# Mutating a minibinder against MraZ

The target is the transcriptional regulator MraZ from a Spirochaetales bacterium.

Target sequence: MLTGEYRAALDEKGRILIPTKLRTEIQGETMVLTKGPDRCLWLFSSPRWEVFSRTVQESVGMFSPRDLMIQRRIIGSALEVEIDKAGRIGVSALLREHAGLLKDCIVVGIRNFLELWDEQTYTAYQKLADEQMPDLVQNLTIPWPKE

Starting binder: SANRPLTEEEEVALTIAILLVRFFREEGLDDEEIEDEMERFLESGNLDPDFAADIRKFYKELMR

This is the structural model for those sequences.
């Protein structure tokens, strides 16, 4: 199970190091990188991508504009990437543009996939989430979230 | 809750719930509109009923 937040740097050639702790959970040297929801990227191992993408293609219709946007966003933008010997993946210019990636990035393990964020974007995203739940912060009766 | 591993089908259902809820929030839908869209998606008849129930459980937890 993939967990944790890790700092990582995007190099001059558009490559980013996958943290060693997360790489030990991944089998193989090929992954799939795609546009995630919000301004982030989603990164899957090839086996996990196969199951996820097939399910999305079978479950999401083709008749509404919103269904088409989901299919184009997640399926249509997906690219196979190889992890090099140093543990880096290349991030295409289009995917870097989608996520607004600069030098300082955050890699987040979310159970069966990774998220890749620009550090400043991630910080702003987390601050907005905290501000949208101020009453829940003051009332800690129920733990959140549970695994 | 805390220690039971999810099945492969549950992991996929959770991932789809995360995708859709966050996608709809990015599009500017409020919680009521998101619930309407999620229920329309689940009622389409394209999904196995047990799988749809898993997605419903997870999206409601994400929006709680």
């Amino acid at each position: 199970m993939l967990t944790g937040e890790y700092r990582a740097a995007l190099d001059e050639k558009g490559r980013i190091l996958i943290p060693t702790k997360l790489r030990t959970e991944i089998q193989g040297e090929t992954m799939v990188l795609t546009k995630g929801p919000d301004r982030c990227l989603w990164l899957f191992s090839s086996p996990r991508w196969e199951v996820f993408s097939r399910t999305v293609q079978e479950s999401v219709g083709m008749f509404s504009p919103r269904d088409l946007m989901i299919q184009r966003r997640i399926i249509g933008s997906a690219l196979e990437v190889e992890i090099d010997k140093a543990g880096r993946i290349g991030v295409s210019a289009l995917l870097r543009e989608h996520a607004g990636l600069l030098k300082d990035c955050i890699v987040v393990g979310i159970r069966n996939f990774l998220e890749l964020w620009d550090e400043q974007t991630y910080t702003a995203y987390q601050k907005l989430a905290d501000e949208q739940m101020p009453d829940l912060v003051q009332n800690l009766t129920i733990p959140w979230p549970k695994e | 809750s805390a220690n039971r591993p999810l099945t492969e089908e549950e992991e996929v259902a959770l991932t789809i719930a995360i995708l859709l809820v966050r996608f709809f929030r990015e599009e500017g839908l409020d919680d009521e509109e998101i619930e309407d869209e999620m229920e329309r998606f689940l009622e389409s008849g394209n999904l196995d009923p047990d799988f749809a129930a898993d997605i419903r459980k997870f999206y409601k937890e994400l929006m709680r």

All structures and binding outcomes here are computed predictions, and none has been tested by experiment.

## Round 1: Glu11 to Val, Val12 to Ala, Phe23 to Trp, Glu26 to Asp

Would these binder mutations make a stronger or a weaker candidate than the starting design, our first template?

Prediction: Much weaker, with no reliable pose. In the template, binder Glu11 and Glu26 form salt bridges with target Arg111 and Arg73, while Val12 and Phe23 make nonpolar contacts. Valine cannot keep a salt bridge and aspartate has less reach, but no single cause is isolated.

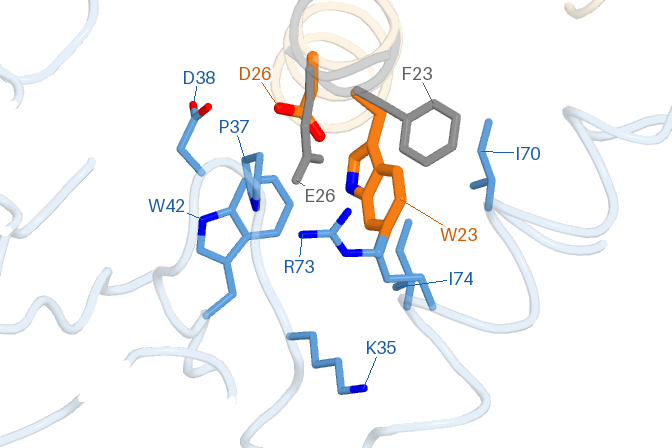
Phe23 to Trp and Glu26 to Asp near target Asp38, Ile70 and Arg73, with old side chains gray, new ones orange and target residues blue. These views use one predicted model apiece and draw its polar contacts as dashes; the discussion ignores those that don't recur across predictions.

## Round 2: Ala2 to Leu, Leu6 to Tyr, Ile18 to Glu

Suppose these mutations were present. Would the design become a poorer binder?

Prediction: Yes, far poorer, and its placement is uncertain. Binder Ala2 and Leu6 originally meet target Glu147 and Arg111. Ile18 rests against target Trp42, where a charged glutamate is a plausible liability.

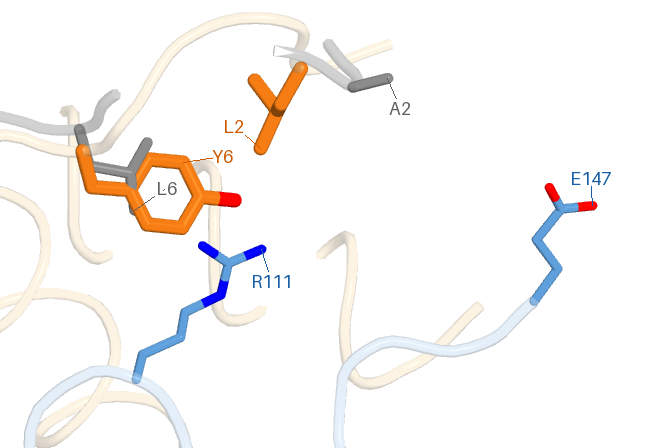
Leu6 to Tyr and Ala2 to Leu, with target Arg111 and Glu147.

## Round 3: Leu19 to Trp, Asp31 to Ser

Does this pair bring about stronger binding than the template's?

Prediction: Yes, stronger binding results. In the binder's first helix, Trp19 keeps leucine's contacts with target Pro37, Trp42 and Ile74, gives up Phe52, and adds Gly36, Ile70 and Arg73. Position 31 makes no lasting contact, so the broad indole ring is the likelier cause. This variant becomes the template.

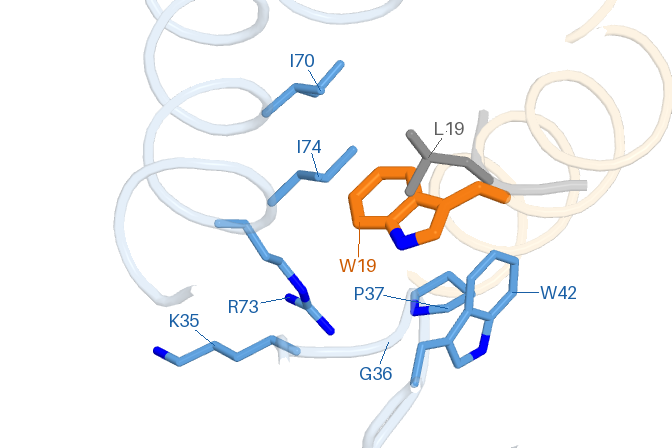
Leu19 to Trp among target Gly36, Pro37, Trp42, Ile70, Arg73 and Ile74.

## Round 4: Arg25 to Lys, Asp30 to Ser

Are these mutations tolerated without loss of affinity?

Prediction: Yes, affinity is about unchanged. Lys25 loses arginine's contact with target Met133, which seems dispensable, and loop position 30 has no steady partner either way. The template stays.

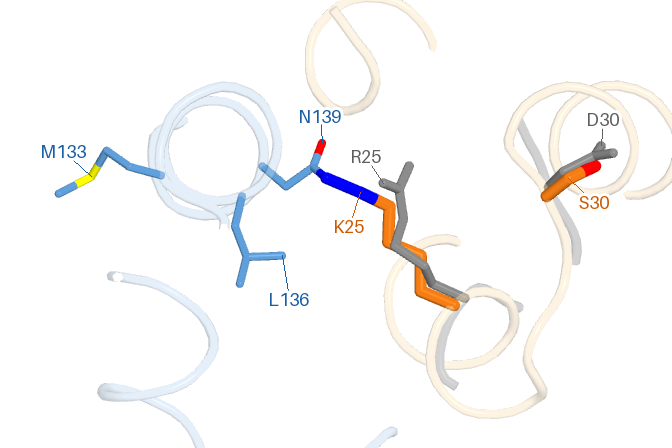
Arg25 to Lys and Asp30 to Ser, with target Met133, Leu136 and Asn139.

## Round 5: Glu37 to Gln, Phe58 to Met

Would this pair be a gain or a loss for binding?

Prediction: Neither one. Neutral Gln37 still lies against target Arg66 but loses the salt bridge, and Met58 grazes target Ile142. The pose shifts and trades other contacts, possibly masking a cost. The template stays.

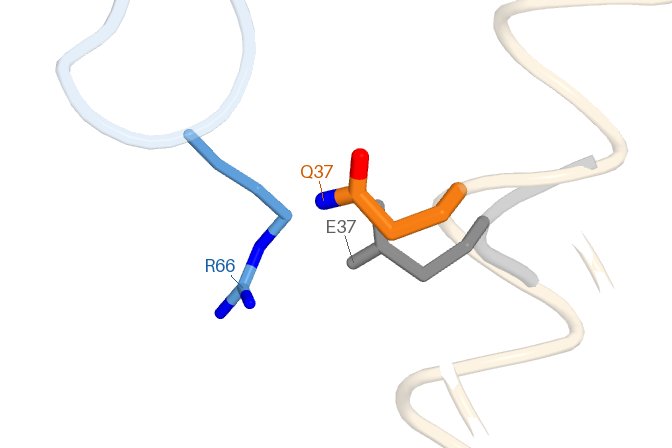
Glu37 to Gln beside target Arg66.

## Round 6: Glu8 to Gln, Leu62 to Asn

Is binding preserved in this variant?

Prediction: Yes, essentially. Gln8 sits more firmly against target Val51, while polar Asn62 gives up leucine's contact with target Leu140. Either both changes matter little or they offset each other. The template stays.

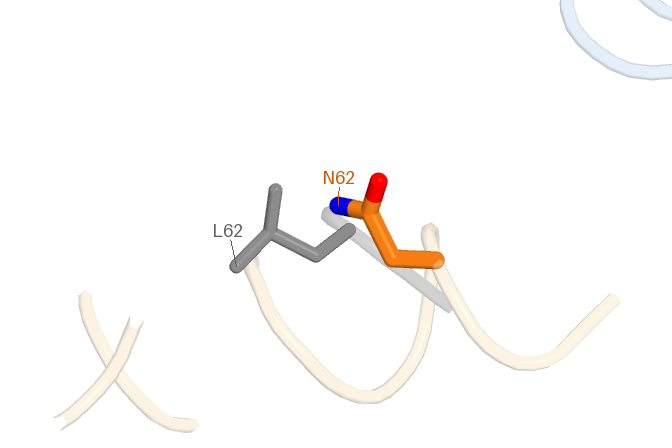
Leu62 to Asn, with the old binder laid onto the new pose and no target residue close enough to draw.

## Round 7: Ser1 to Phe, Leu47 to Phe, Glu61 to Arg, Leu62 to Ala

Would this variant be a stronger or a weaker candidate?

Prediction: Neither; it seems equivalent. Phe47 adds target Val60 to leucine's contact with Ser59, and Phe1 brushes target Thr141 and Ile142. Arg61 loses a faint contact with target Asn139, and Ala62 only skims Leu140 and its neighbours. These look like peripheral exchanges, and the template stays.

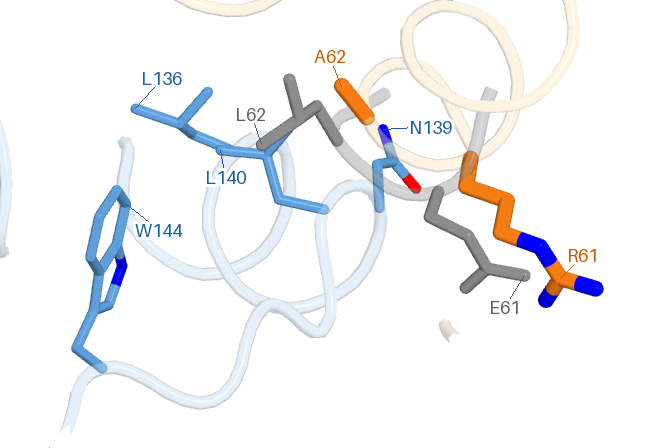
Leu62 to Ala and Glu61 to Arg, with target Leu136, Asn139 and Leu140.

## Round 8: Ser1 to Asn, Ala2 to Leu, Arg25 to Lys, Glu61 to Arg

With these mutations, would the design become a poorer binder?

Prediction: No, about as good as before. Asn1, Leu2 and Lys25 have no steady target partner. Arg61 reverses a charge but stays in only light contact with target Asn139, suggesting that charge matters little there. The template stays.

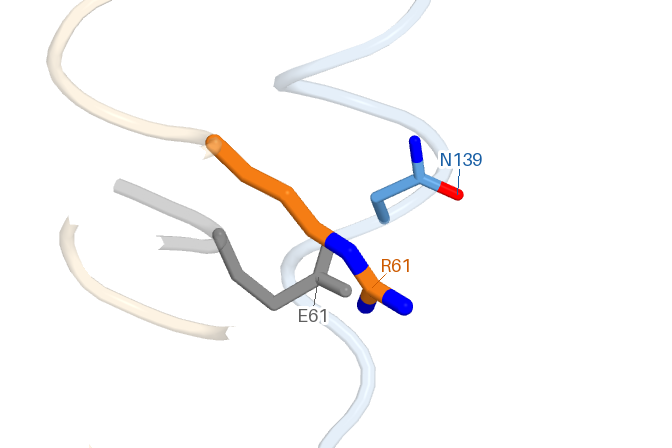
Glu61 to Arg near target Asn139, with the old binder laid onto the new pose.

## Round 9: Trp19 to Arg, Glu61 to Met

Does this pair strengthen binding?

Prediction: No, binding weakens sharply and no dependable pose emerges. Position 61 has tolerated change, so suspicion falls on Arg19. It would put a positive charge in tryptophan's largely nonpolar site, close to target Arg73.

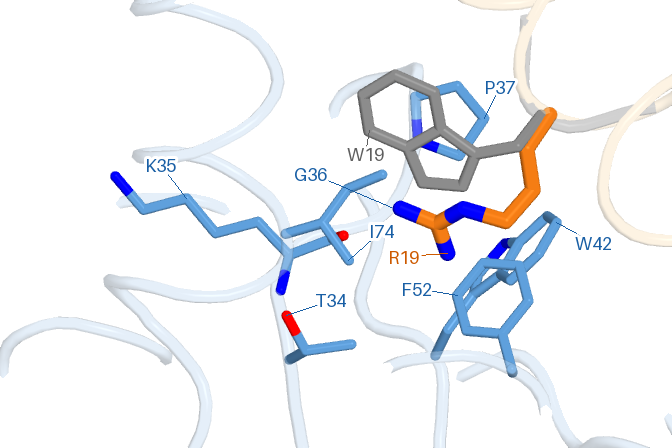
Trp19 to Arg near target Pro37, Trp42 and Ile74, with the variant laid onto the earlier design's pose.

## Round 10: Glu11 to Tyr, Arg25 to Trp

Are these two aromatics tolerated without loss of affinity?

Prediction: No, much affinity is lost. Tyr11 touches target Arg111, Asn112 and Trp144, and Trp25 reaches Leu136 as well as Met133. However, a hydrogen bond to target Arg111 replaces Glu11's salt bridge, and its hydrogen bond to Asn112 disappears. Added bulk may be a poor substitute for those polar interactions.

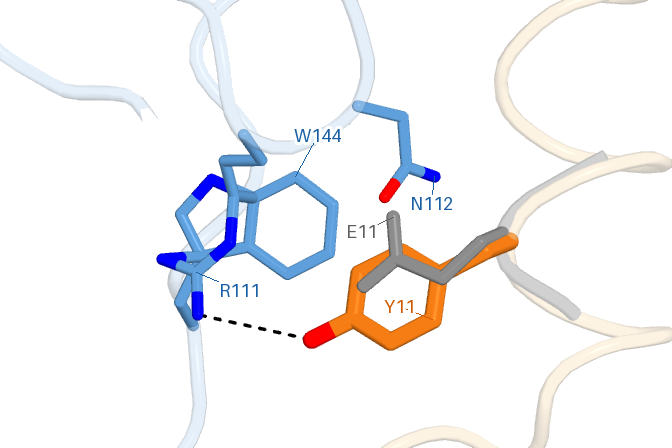
Glu11 to Tyr, with target Arg111, Asn112 and Trp144.

## Round 11: Val12 to Ala, Ile18 to Leu

Would this pair be a gain or a loss for binding?

Prediction: A gain. Ala12 still meets target Val51 and Thr55, and Leu18 keeps Trp42 while losing Leu140. Binder Glu9 and Glu11 gain salt bridges with target Arg54 and Arg48. Both new residues favor helices more than their predecessors, which may help seat the first helix. This variant becomes the template.

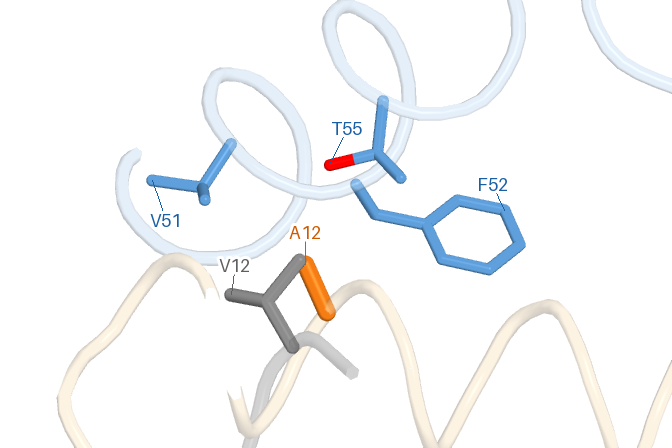
Val12 to Ala against target Val51, Phe52 and Thr55.

## Round 12: Ile16 to Asp, Arg25 to Tyr

Is binding preserved in this variant?

Prediction: No, it is greatly reduced, with no trustworthy pose. Arg25 only grazes target Met133, whereas Ile16 covers target Phe52, Thr55 and Val56. Burying a carboxylate on that mostly nonpolar patch is probably the larger problem.

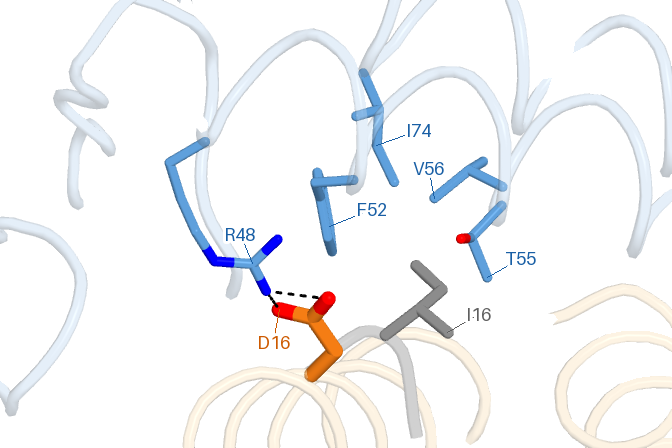
Ile16 to Asp near target Phe52, Thr55 and Val56.

## Round 13: Trp19 to Phe, Gly45 to Tyr

Would this variant be a stronger or a weaker candidate?

Prediction: Weaker, it seems. Phe19 keeps most of tryptophan's contacts but loses target Ile70 and, lacking the indole NH, a hydrogen bond to the backbone of target Lys35. Tyr45 lies against target Thr55 and Ser59, while the salt bridges gained in round 11 vanish. Either mutation could contribute.

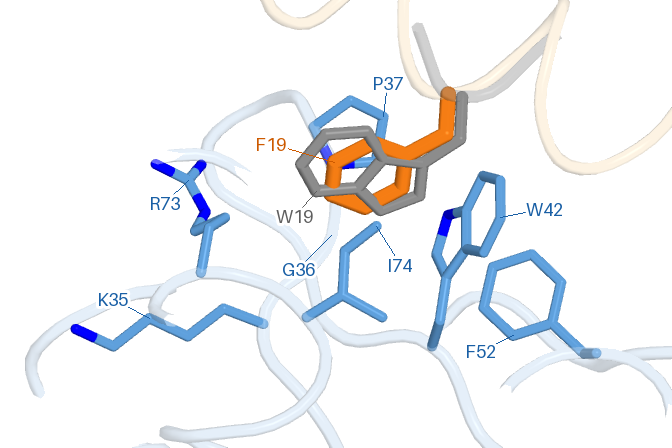
Trp19 to Phe, with target Lys35, Pro37, Trp42 and Ile74.

## Round 14: Ala12 to Ile, Thr15 to Ala, Leu18 to Ile, Trp19 to Ile

Suppose all four were present. Would the design become a poorer binder?

Prediction: Yes, far poorer, with no settled pose. Ile19 cannot match tryptophan's reach. Ala15 cannot supply threonine's hydrogen bond to target Asn112 and offers less surface to Trp42, Phe52 and Phe113. Positions 12 and 18 also regain branching near the backbone, so blame cannot be assigned to one site.

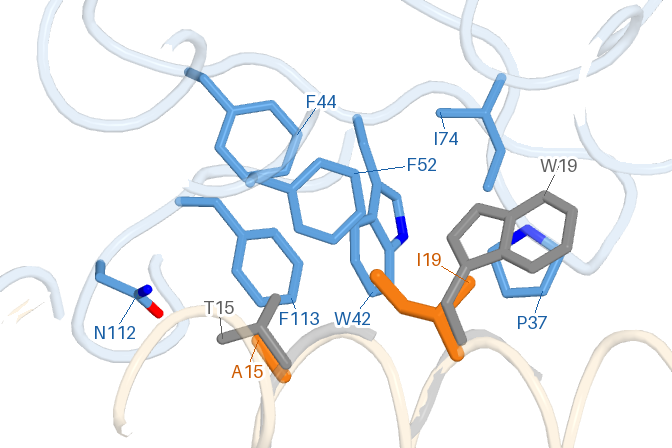
Trp19 to Ile and Thr15 to Ala near target Trp42, Phe52 and Asn112, with the variant laid onto the earlier design's pose.

## Round 15: Ile16 to Ala, Phe24 to Tyr, Arg25 to Lys

Do these mutations bring about stronger binding?

Prediction: Yes, binding strengthens. Ala16 keeps only target Phe52, Tyr24 retains phenylalanine's contacts with target Arg66 and Ile70, and Lys25 has no steady partner. Binder Leu18 and Leu20 newly reach target Phe113 and Val60. A smaller residue 16 may let the helix settle differently, though its effect is not isolated. This variant becomes the template.

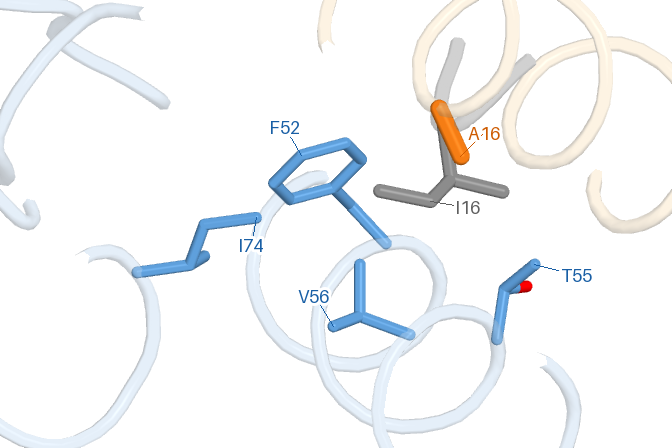
Ile16 to Ala, with target Phe52, Thr55 and Val56.

## Round 16: Ala12 to Val, Ala16 to Ile, Trp19 to Ile, Asp54 to Leu

Is this set tolerated without loss of affinity?

Prediction: No, the loss is large. The pose shifts, and Ile19 meets target Trp42, Phe44 and Phe52, abandoning tryptophan's other contacts and its hydrogen bond. Leu54 loses aspartate's hydrogen bond to target Thr141. Val12 still touches target Val51, and Ile16 adds Thr55. Both appeared in earlier templates, so positions 19 and 54 are likelier causes.

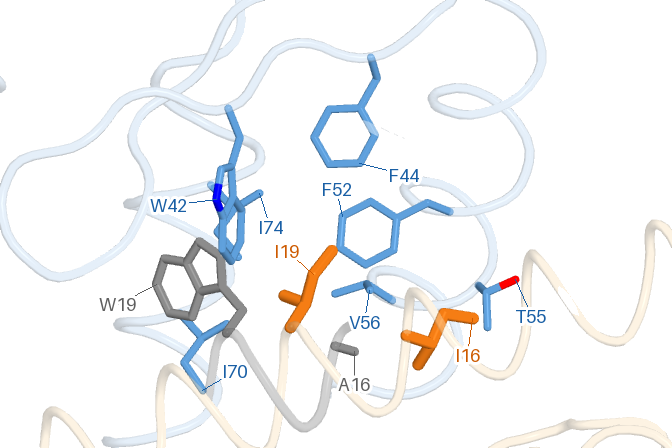
Trp19 to Ile and Ala16 to Ile, with target Trp42, Phe44, Phe52 and Thr55.

## Round 17: Ala16 to Val, Glu27 to Gln, Leu42 to Ile, Ser44 to Ile

Would these mutations be a gain or a loss for binding?

Prediction: A gain. Val16 recovers target Thr55 and Val56 with less bulk than isoleucine, a plausible but unisolated benefit. Ile44 stays against target Ser59 without serine's hydrogen bond. Gln27 skims target Met69 as glutamate did, and position 42 has no steady contact. This variant becomes the template.

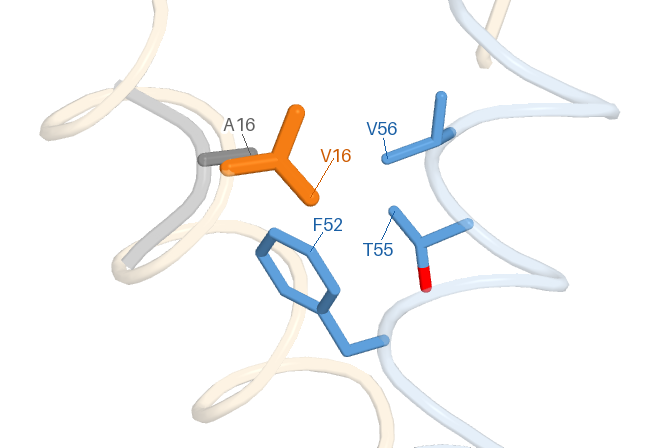
Ala16 to Val against target Phe52, Thr55 and Val56.

## What MraZ wants from a binder

The round 17 design is the best overall. It carries the mutations of rounds 3, 11, 15 and 17, has a confidently modelled interface, and is predicted to bind far better than the start.

Final binder: SANRPLTEEEEAALTVALWLVRFYKEQGLDSEEIEDEMERFIEIGNLDPDFAADIRKFYKELMR

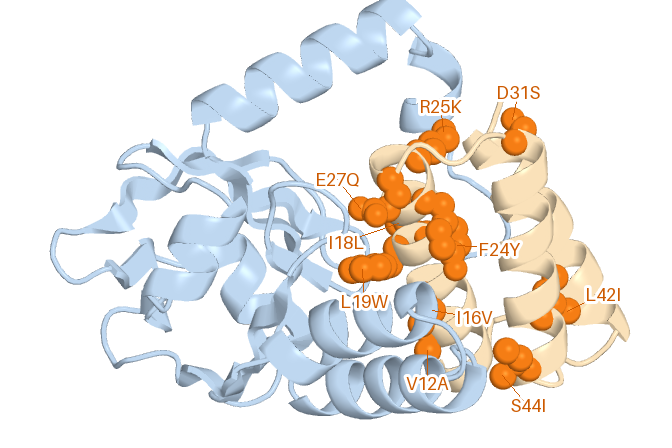
The whole final complex, with the target pale blue, the binder pale orange and side chains that differ from the start as orange spheres.

The predictions favor an interface carried by the binder's first helix. Its centre is Trp19, which spans target Pro37, Trp42, Ile70 and Ile74 and hydrogen-bonds to the Lys35 backbone. Around it they favor modest side chains: Ala12 against target Val51, Val16 against Phe52, Thr55 and Val56, Leu18 against Trp42 and Phe113, and Thr15 with its hydrogen bond to Asn112.

Binder aromatics at 23 and 24 cover target Ile70, and Arg22 pairs with target Asp38 and Glu115. From the second helix, Glu37 and Arg40 pair with target Arg66 and Asp67, although the Glu37 charge appears dispensable. Binder positions 1, 30, 61 and 62 seem permissive, and 25 accepts lysine.

The predictions disfavor charge at binder positions 16, 18 and 19, and any tested replacement of Trp19 or Glu11. Each of these came with other mutations, so the individual warnings remain inferences.